Swapping residues in a nanobody against an ArsR family regulator

The target is an ArsR family transcriptional regulator from Pseudonocardiaceae: MSPYPNALSRRAIAMLKAVGDGRAELRCSCEPDLRVDGLSCCDQNTAHDLARAGLIRAVGVTAVGQWAPAELTDAGHRALGGGFPAAA

The starting binder is a nanobody (VHH): EVQLVESGGGLVQAGGSLRLSCAASGFTVSTSSMGWYRQAPGKQRVVVASITSDGLPLYANSVKGRFTISRDNAKNTVYLQMNSLKPEDTAVYYCARGRGGSVNRPISWGQGTQVTVSS

Here is the predicted structure of the unmutated complex.
């Protein structure tokens, strides 16, 4: 049973998909902001929650305050996979 | 054939509002990221807002809080509501269809609509 389909908002799912597509960056901080295609998300609380829940992370090491590519963790991939089966 | 047709531009005084529309044909707007770009005289065309295929609205910092992107899937149309307009918002505004899920390298452009904000 998927532990997360009803726990993730449509906004959160959209953010995870953008990260999975390689279009997103996280700002290095304890409360990392998310940007997609170089543009700011309007709901940074959702982005912070996804990072804190371990669903997304920055790729590599970067200085505090700098942006790094974002990627899905294994948990982030599972969160999306539960709502979107692979292929028919 | 893919077409994007912008409308709603015009002359407005500073502090005013305009709503731009982008009517799409030849594809379904909810299957693509859609964006609004602007090009001021002598400047490069830059993205100001986008909406992802999943409905995530995104903004350049210069317009965040003043502009709102939205779409109406039934009308196959994307909108840009522009409030608290400033003279520096003067530009030709273009609707663009993103490649895959991204507006970074658009595959289709509209003809553009002029927005002029007088002081």
């Amino acid at each position: 049973m998927s532990p997360y389909p009803n726990a993730l908002s449509r906004r959160a799912i959209a953010m995870l998909k953008a990260v999975g597509d390689g279009r997103a960056e996280l700002r290095c901080s304890c409360e990392p902001d998310l940007r997609v295609d170089g543009l700011s998300c309007c709901d940074q609380n959702t982005a912070h929650d996804l990072a804190r829940a371990g669903l997304i992370r920055a790729v590599g090491v970067t200085a505090v305050g700098q942006w790094a590519p974002a990627e899905l963790t294994d948990a982030g991939h599972r969160a999306l996979g539960g709502g979107f089966p692979a292929a028919a | 054939e893919v077409q994007l047709v912008e409308s709603g531009g015009g002359l407005v005084q500073a502090g005013g509002s305009l709503r731009l529309s982008c009517a799409a044909s030849g594809f379904t707007v909810s299957t693509s990221s859609m964006g609004w770009y602007r090009q001021a005289p002598g400047k490069q065309r830059v993205v100001v807002a986008s909406i992802t295929s999943d409905g995530l609205p995104l903004y350049a910092n210069s317009v965040k809080g003043r502009f709102t992107i939205s779409r109406d899937n039934a009308k196959n149309t994307v909108y840009l509501q522009m409030n608290s307009l400033k003279p520096e918002d003067t530009a030709v505004y273009y609707c663009a269809r993103g490649r895959g899920g991204s507006v970074n390298r658009p595959i289709s452009w509209g003809q553009g609509t002029q927005v002029t904000v007088s002081s």

The target site combines helix residues R11, A14, M15 and K17, strand residues V36, L39, S40 and C41, and loop residues R23, D33, D37 and C42. At the start, the binder's CDR2 and nearby framework meet the helix and strands, while CDR3 reaches R23 and D37. Numbering runs sequentially along each chain, not by an antibody scheme. Here, residues numbered up to 42 are the target's, and those from 47 upward are the binder's.

All structures and changes in binding come from computation, not from laboratory measurement. Each mutant is built on, and compared with, the best design so far, called the baseline.

1. Binder P57, in CDR2, only grazes target R11, S40, C41 and C42. Is the P57E mutant predicted to be a poorer binder than the start? No, a better one, and it becomes the baseline. E57 makes a backbone hydrogen bond with C42, plausibly because glutamate has the backbone NH that proline lacks. Elsewhere, binder K64 replaces N61 in bonding to S40, and D54 loses its salt bridge to K17.

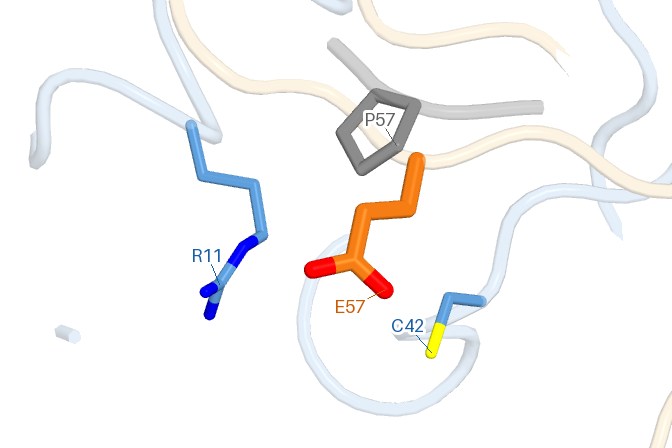
P57E beside target R11 and C42, with the old side chain gray, the new one orange and target residues blue. Throughout, dashed lines are the polar contacts of just the one model drawn; the text goes by what most predictions agree on, which may be fewer bonds.

2. Binder N104, in CDR3, now just brushes target D37. Does N104F raise, lower or preserve predicted binding? It lowers it, so the baseline stays. F104 makes no more contact than asparagine does, and an aromatic ring probably offers little to a carboxylate. The bonds of binder D54, N61 and K64 revert to their starting pattern.

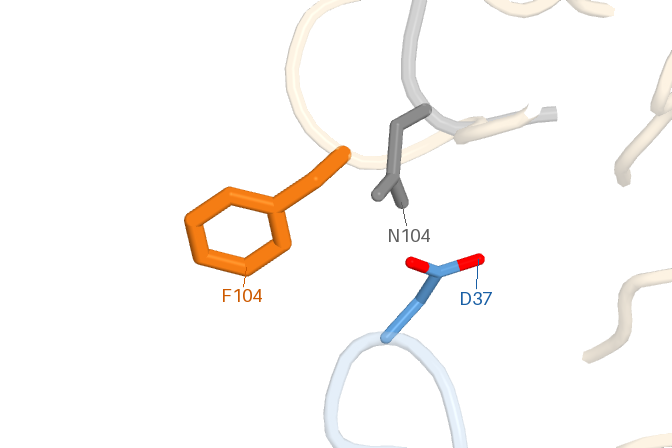
N104F beside target D37.

3. Binder Y59 pairs its backbone with target S40 and rests against C42, while N104 brushes D37. After Y59H and N104R, is binding expected to be more or less avid? More avid, it seems, and both swaps are carried forward. H59 keeps the tyrosine's contacts, and R104 forms a salt bridge with D37. Binder L56 and E57 settle against C41 and C42 respectively, while K64 loses its hydrogen bonds. The charge pairing may help, but neither swap is tested alone.

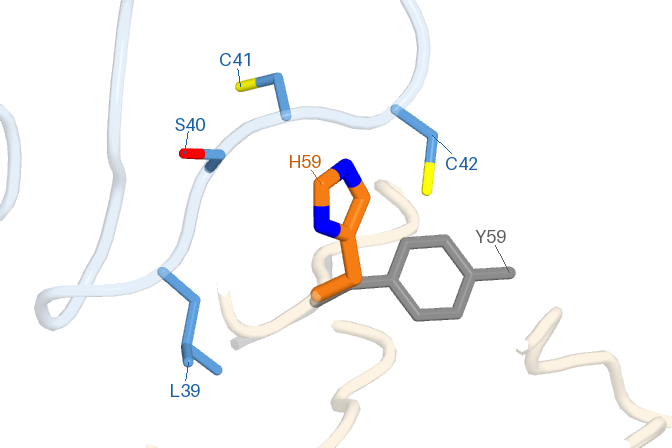
Y59H beside target L39, S40, C41 and C42.

4. Binder H59 holds target S40 and C42, and R104 pairs with D37. Is the mutant with H59Y and R104T a poorer binder in the model? Yes, and it is set aside. Y59 keeps the same partners, while T104 touches D37 without a salt bridge. The recent packing gains of L56 and E57 vanish, and K64's bonds return. Losing the charge, restoring tyrosine or both could be responsible.

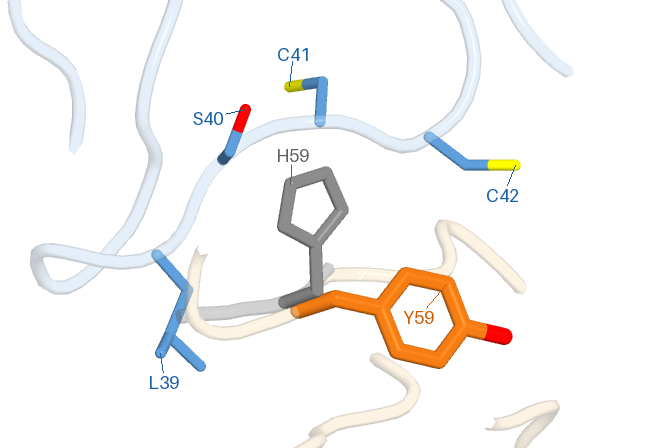
H59Y beside target L39, S40, C41 and C42.

5. Binder H59 meets target S40 and C42, whereas G98 and R105 in CDR3 have no lasting contact with the target. Do H59W, G98A and R105S raise, lower or preserve computed binding? They raise it, and all three enter the baseline. W59 retains the backbone bond and lies against S40 as well as C42, so its larger ring may cover the strand better. A98 and S105 stay out of steady contact, though they could contribute by shaping the loop.

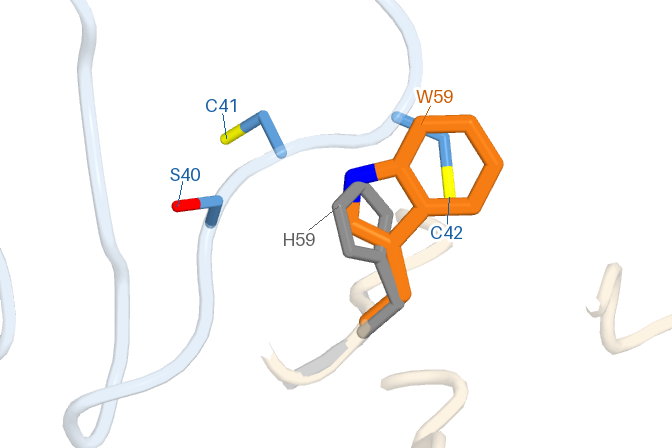
H59W beside target S40, C41 and C42.

6. Binder E57 now has a salt bridge to target R11 besides its C42 contacts. L58 nestles among V36, L39 and C41, and G101 grazes D37. After E57M, L58I and G101H, is modelled binding more or less avid? Far less, and the swaps are dropped. M57 keeps the C42 contacts but loses the salt bridge, I58 adds S40, and H101 only skims R23 and D37. The lost charge and reshaped side chain at 58 are plausible causes, as is the loss of a flexible glycine.

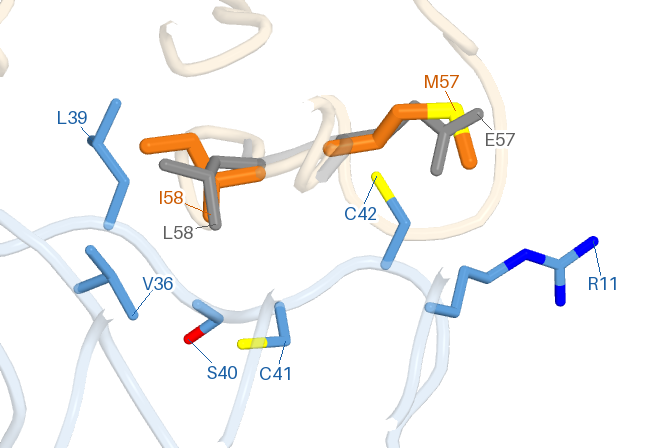
L58I and E57M among target R11, V36, L39, S40, C41 and C42.

7. Binder L56 lies against target A14, M15 and C41. Is the L56Q mutant predicted to be a poorer binder than the baseline? Yes, far poorer, so leucine stays. Q56 still reaches M15 and C41 but loses A14. This lone swap suggests that the nonpolar patch between helix and strand suits a hydrocarbon side chain much better than an amide needing hydrogen-bond partners.

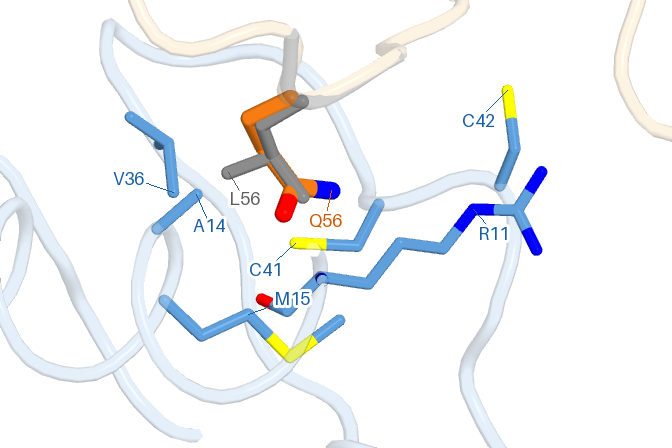
L56Q among target residues including A14, M15 and C41.

8. Binder D54 touches target A14, E57 engages R11 and C42, and L58 contacts V36, L39 and C41. Do D54Y, E57M and L58V raise, lower or preserve expected binding? They lower it, and none is kept. Y54 adds K17 and binder G101 gains a backbone bond to R23, but M57 gives up the salt bridge and the shorter V58 trades V36 for S40. Those losses apparently outweigh the gains.

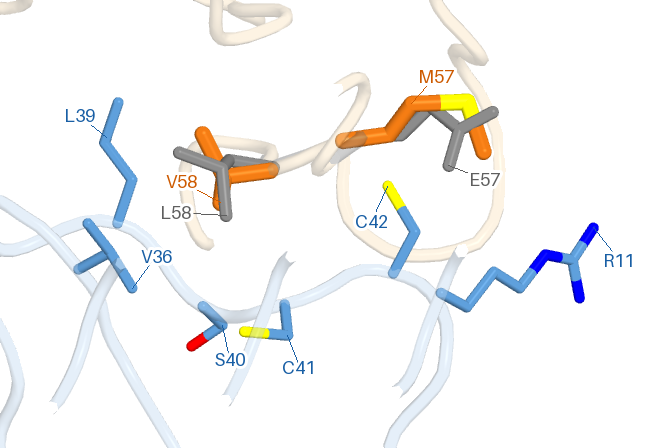
L58V and E57M among target R11, V36, L39, S40, C41 and C42.

9. Binder E57 pairs with target R11 and C42, W59 covers S40 and C42, and V103 lightly touches D37 and L39. After E57Q, W59Y and V103S, is predicted binding tighter or weaker? Much weaker, so the baseline holds. Both CDR2 backbone bonds survive, but the salt bridge goes and packing thins at 56, 57 and 59. New hydrogen bonds from binder K64, S102 and S103 seem unable to compensate.

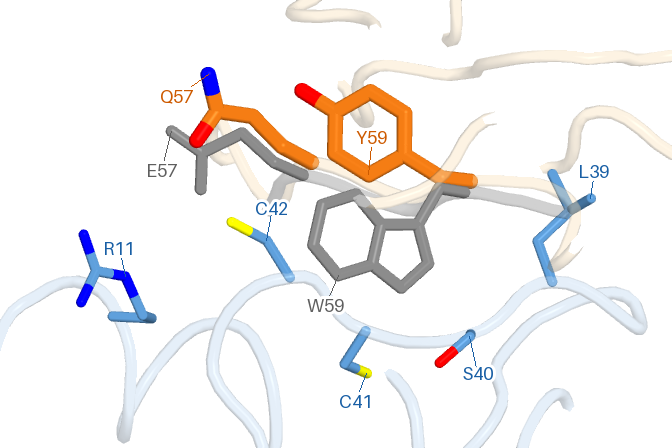
W59Y and E57Q beside target R11, L39, S40, C41 and C42.

10. Binder L56 sits against target A14, M15 and C41, and W59 against S40 and C42. Is the mutant with L56Q and W59M computed to be a poorer binder? Yes, by a wide margin, and it is discarded. The model cannot place it reliably, so its contacts cannot be read. L56Q is already very damaging alone, which leaves the effect of W59M unknown.

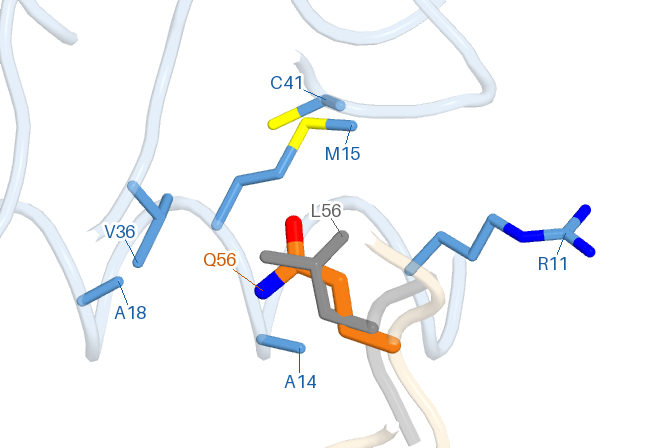
L56Q among target R11, A14, M15, A18, V36 and C41.

11. Binder D54 and L56 share target A14, L56 also meets M15 and C41, and L58 meets V36, L39 and C41. Do D54K, L56F and L58V raise, lower or preserve modelled binding? They lower it sharply, leaving the baseline in place. No dependable bound arrangement emerges. Resizing both leucines may spoil the fit, and lysine may be repelled by target K17, but no contacts can confirm either idea.

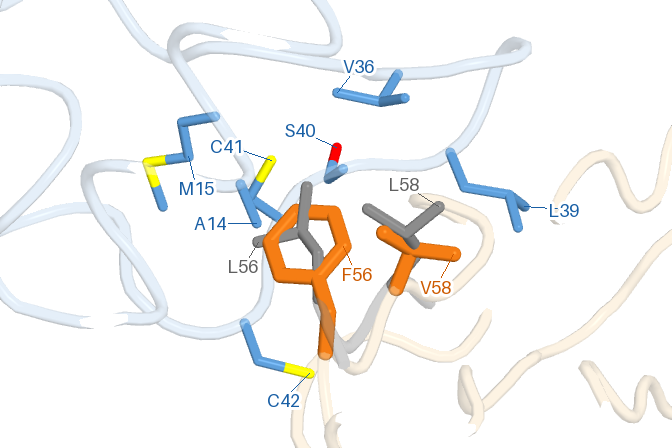
L56F and L58V among target residues including A14, M15, V36, L39 and C41.

12. Binder T52 just reaches target R23, and L58 rests on V36, L39 and C41. After T52Q and L58F, is binding expected to be more or less avid? Less avid, it seems, and neither swap stays. Q52 only grazes R23 and V36. F58 keeps the leucine's partners and adds S40, but binder L56 loses C41, hinting that the larger ring disturbs neighboring packing.

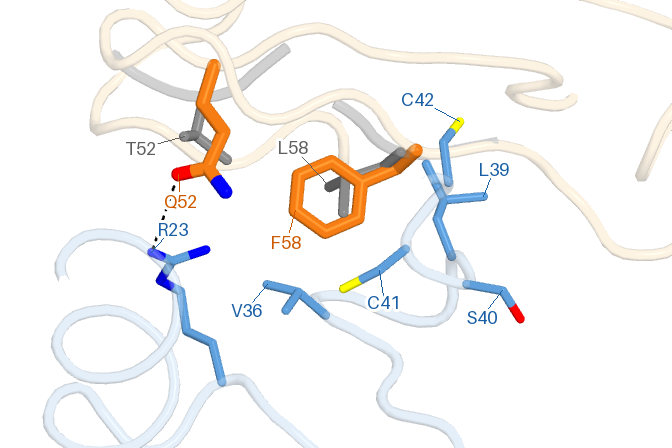
L58F and T52Q among target R23, V36, L39, S40, C41 and C42.

13. Binder V103 makes glancing contact with target D37 and L39. Is the V103A mutant a poorer binder in the prediction? No, it is about equivalent, and the baseline keeps valine. A103 brushes only D37, so the valine's extra methyl groups probably contribute little.

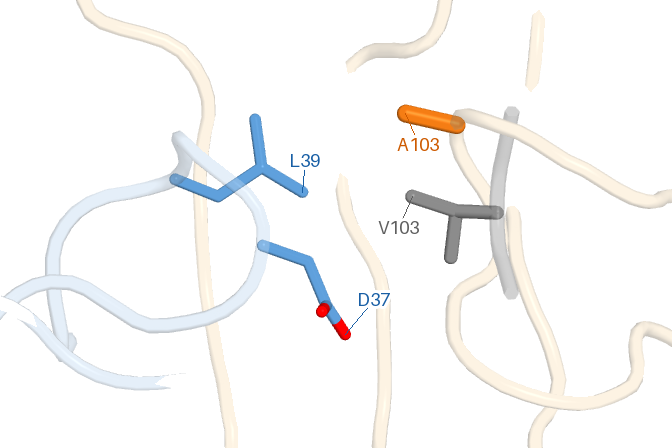
V103A beside target D37 and L39.

14. Binder T52 skims target R23, while L58 occupies the patch of V36, L39 and C41. Do T52D and L58D raise, lower or preserve predicted binding? They lower it greatly and are dropped. The mutant's position on the target is too uncertain to assign contacts. The cost of pressing a carboxylate onto a nonpolar patch is a likely reason, although T52D may share the blame.

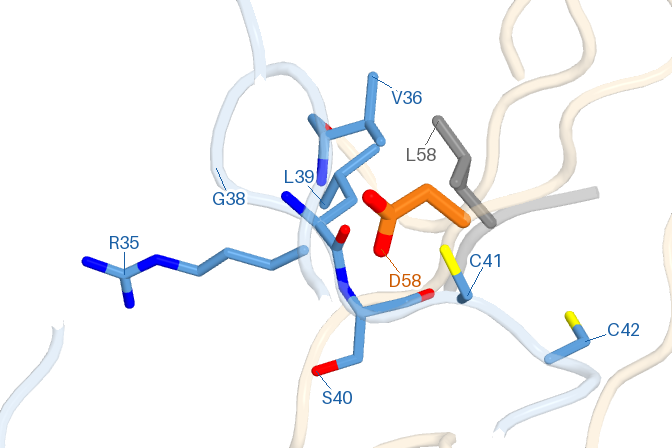
L58D, overlaid on the baseline's pose, among target residues including V36, L39 and C41.

15. Binder S50 grazes target L39, D54 touches A14, and L58 contacts V36, L39 and C41. After S50M, D54N and L58R, is computed binding more or less avid? Far less, so the baseline is unchanged. M50 leans on L39, and N54 keeps A14 and adds a backbone hydrogen bond to R10. R58 spans the leucine's patch and S40, bonds to the V36 backbone and forms a salt bridge with D37. These added contacts do not explain the decline, though partly burying arginine's charge might.

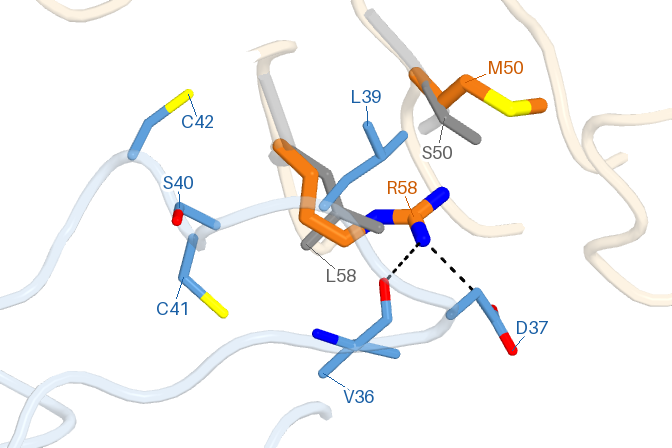
L58R and S50M among target V36, D37, L39, S40, C41 and C42.

16. Binder W59 lies along target S40 and C42, and V103 brushes D37 and L39. Is the mutant with W59Y and V103A predicted to be a poorer binder? Yes, and it is not kept. Y59 retains the backbone bond but no longer covers S40. Binder L56 loses C41, and E57 loses its salt bridge and C42 packing, while K64, S102 and A103 gain hydrogen bonds. Because V103A alone changes little, losing tryptophan is the likelier cause.

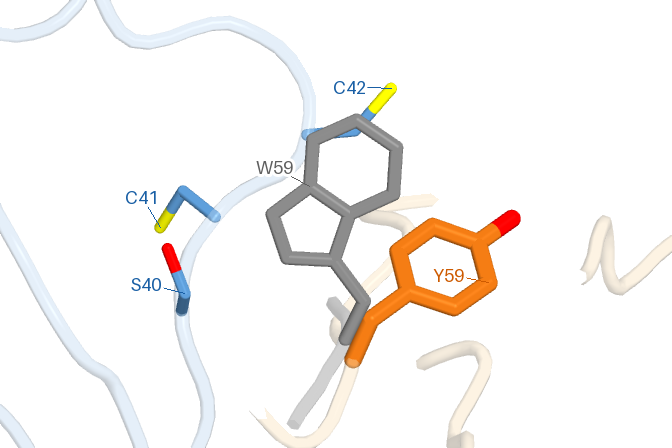
W59Y beside target S40, C41 and C42.

17. Binder D54 rests on target A14, and L58 on V36, L39 and C41. Do D54Y and L58I raise, lower or preserve expected binding? They lower it, and the baseline stands. Both positions keep their partners, with Y54 adding K17 and I58 adding S40, so the contacts offer no explanation. Isoleucine's branching may fit less well, or the negative charge at 54 may be useful near K17.

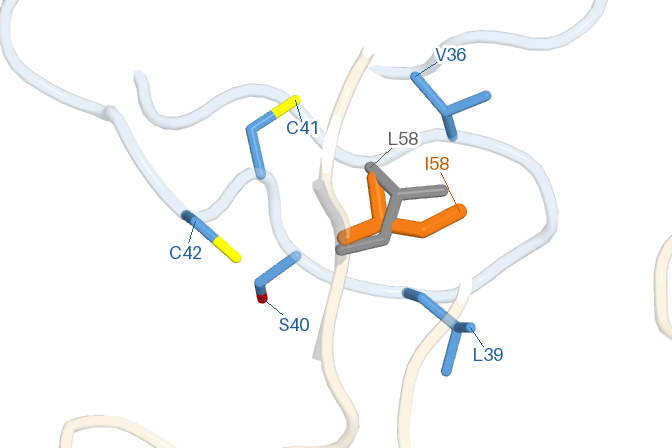
L58I among target V36, L39, S40, C41 and C42.

The best design overall is mutant 5, carrying P57E, Y59W, G98A, N104R and R105S relative to the start. It is predicted to bind far better than the starting nanobody, with a confidently modelled interface.

Its sequence is: EVQLVESGGGLVQAGGSLRLSCAASGFTVSTSSMGWYRQAPGKQRVVVASITSDGLELWANSVKGRFTISRDNAKNTVYLQMNSLKPEDTAVYYCARARGGSVRSPISWGQGTQVTVSS

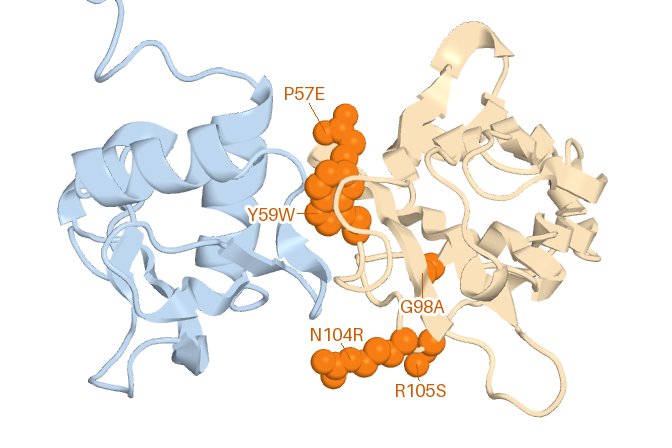
The final complex, with the target pale blue, the binder pale orange and side chains that differ from the start as orange spheres.

Against this target, the predictions favor an interface carried by binder positions 56 to 59 in CDR2, flanked by V47 on target L39 and D54 on A14. They favor leucine at 56 for A14, M15 and C41, and leucine at 58 for V36, L39 and C41. Every mutant that replaces L58 fares worse, although each also carries other swaps. Glutamate at 57 supplies both a backbone bond to C42 and a negative charge for R11. Tryptophan at 59 continues the backbone pairing at S40 and spreads a broad ring over S40 and C42.

The evidence in CDR3 is thinner. Position 103 tolerates alanine, and R104 arrives in an improved mutant, but its salt bridge to target D37 is not among the final design's steady contacts. The predictions argue against proline at 57, phenylalanine at 104, and polar, charged or reshaped side chains in place of the two leucines. They also disfavor giving up CDR2 packing and the R11 salt bridge for extra hydrogen bonds at the rim.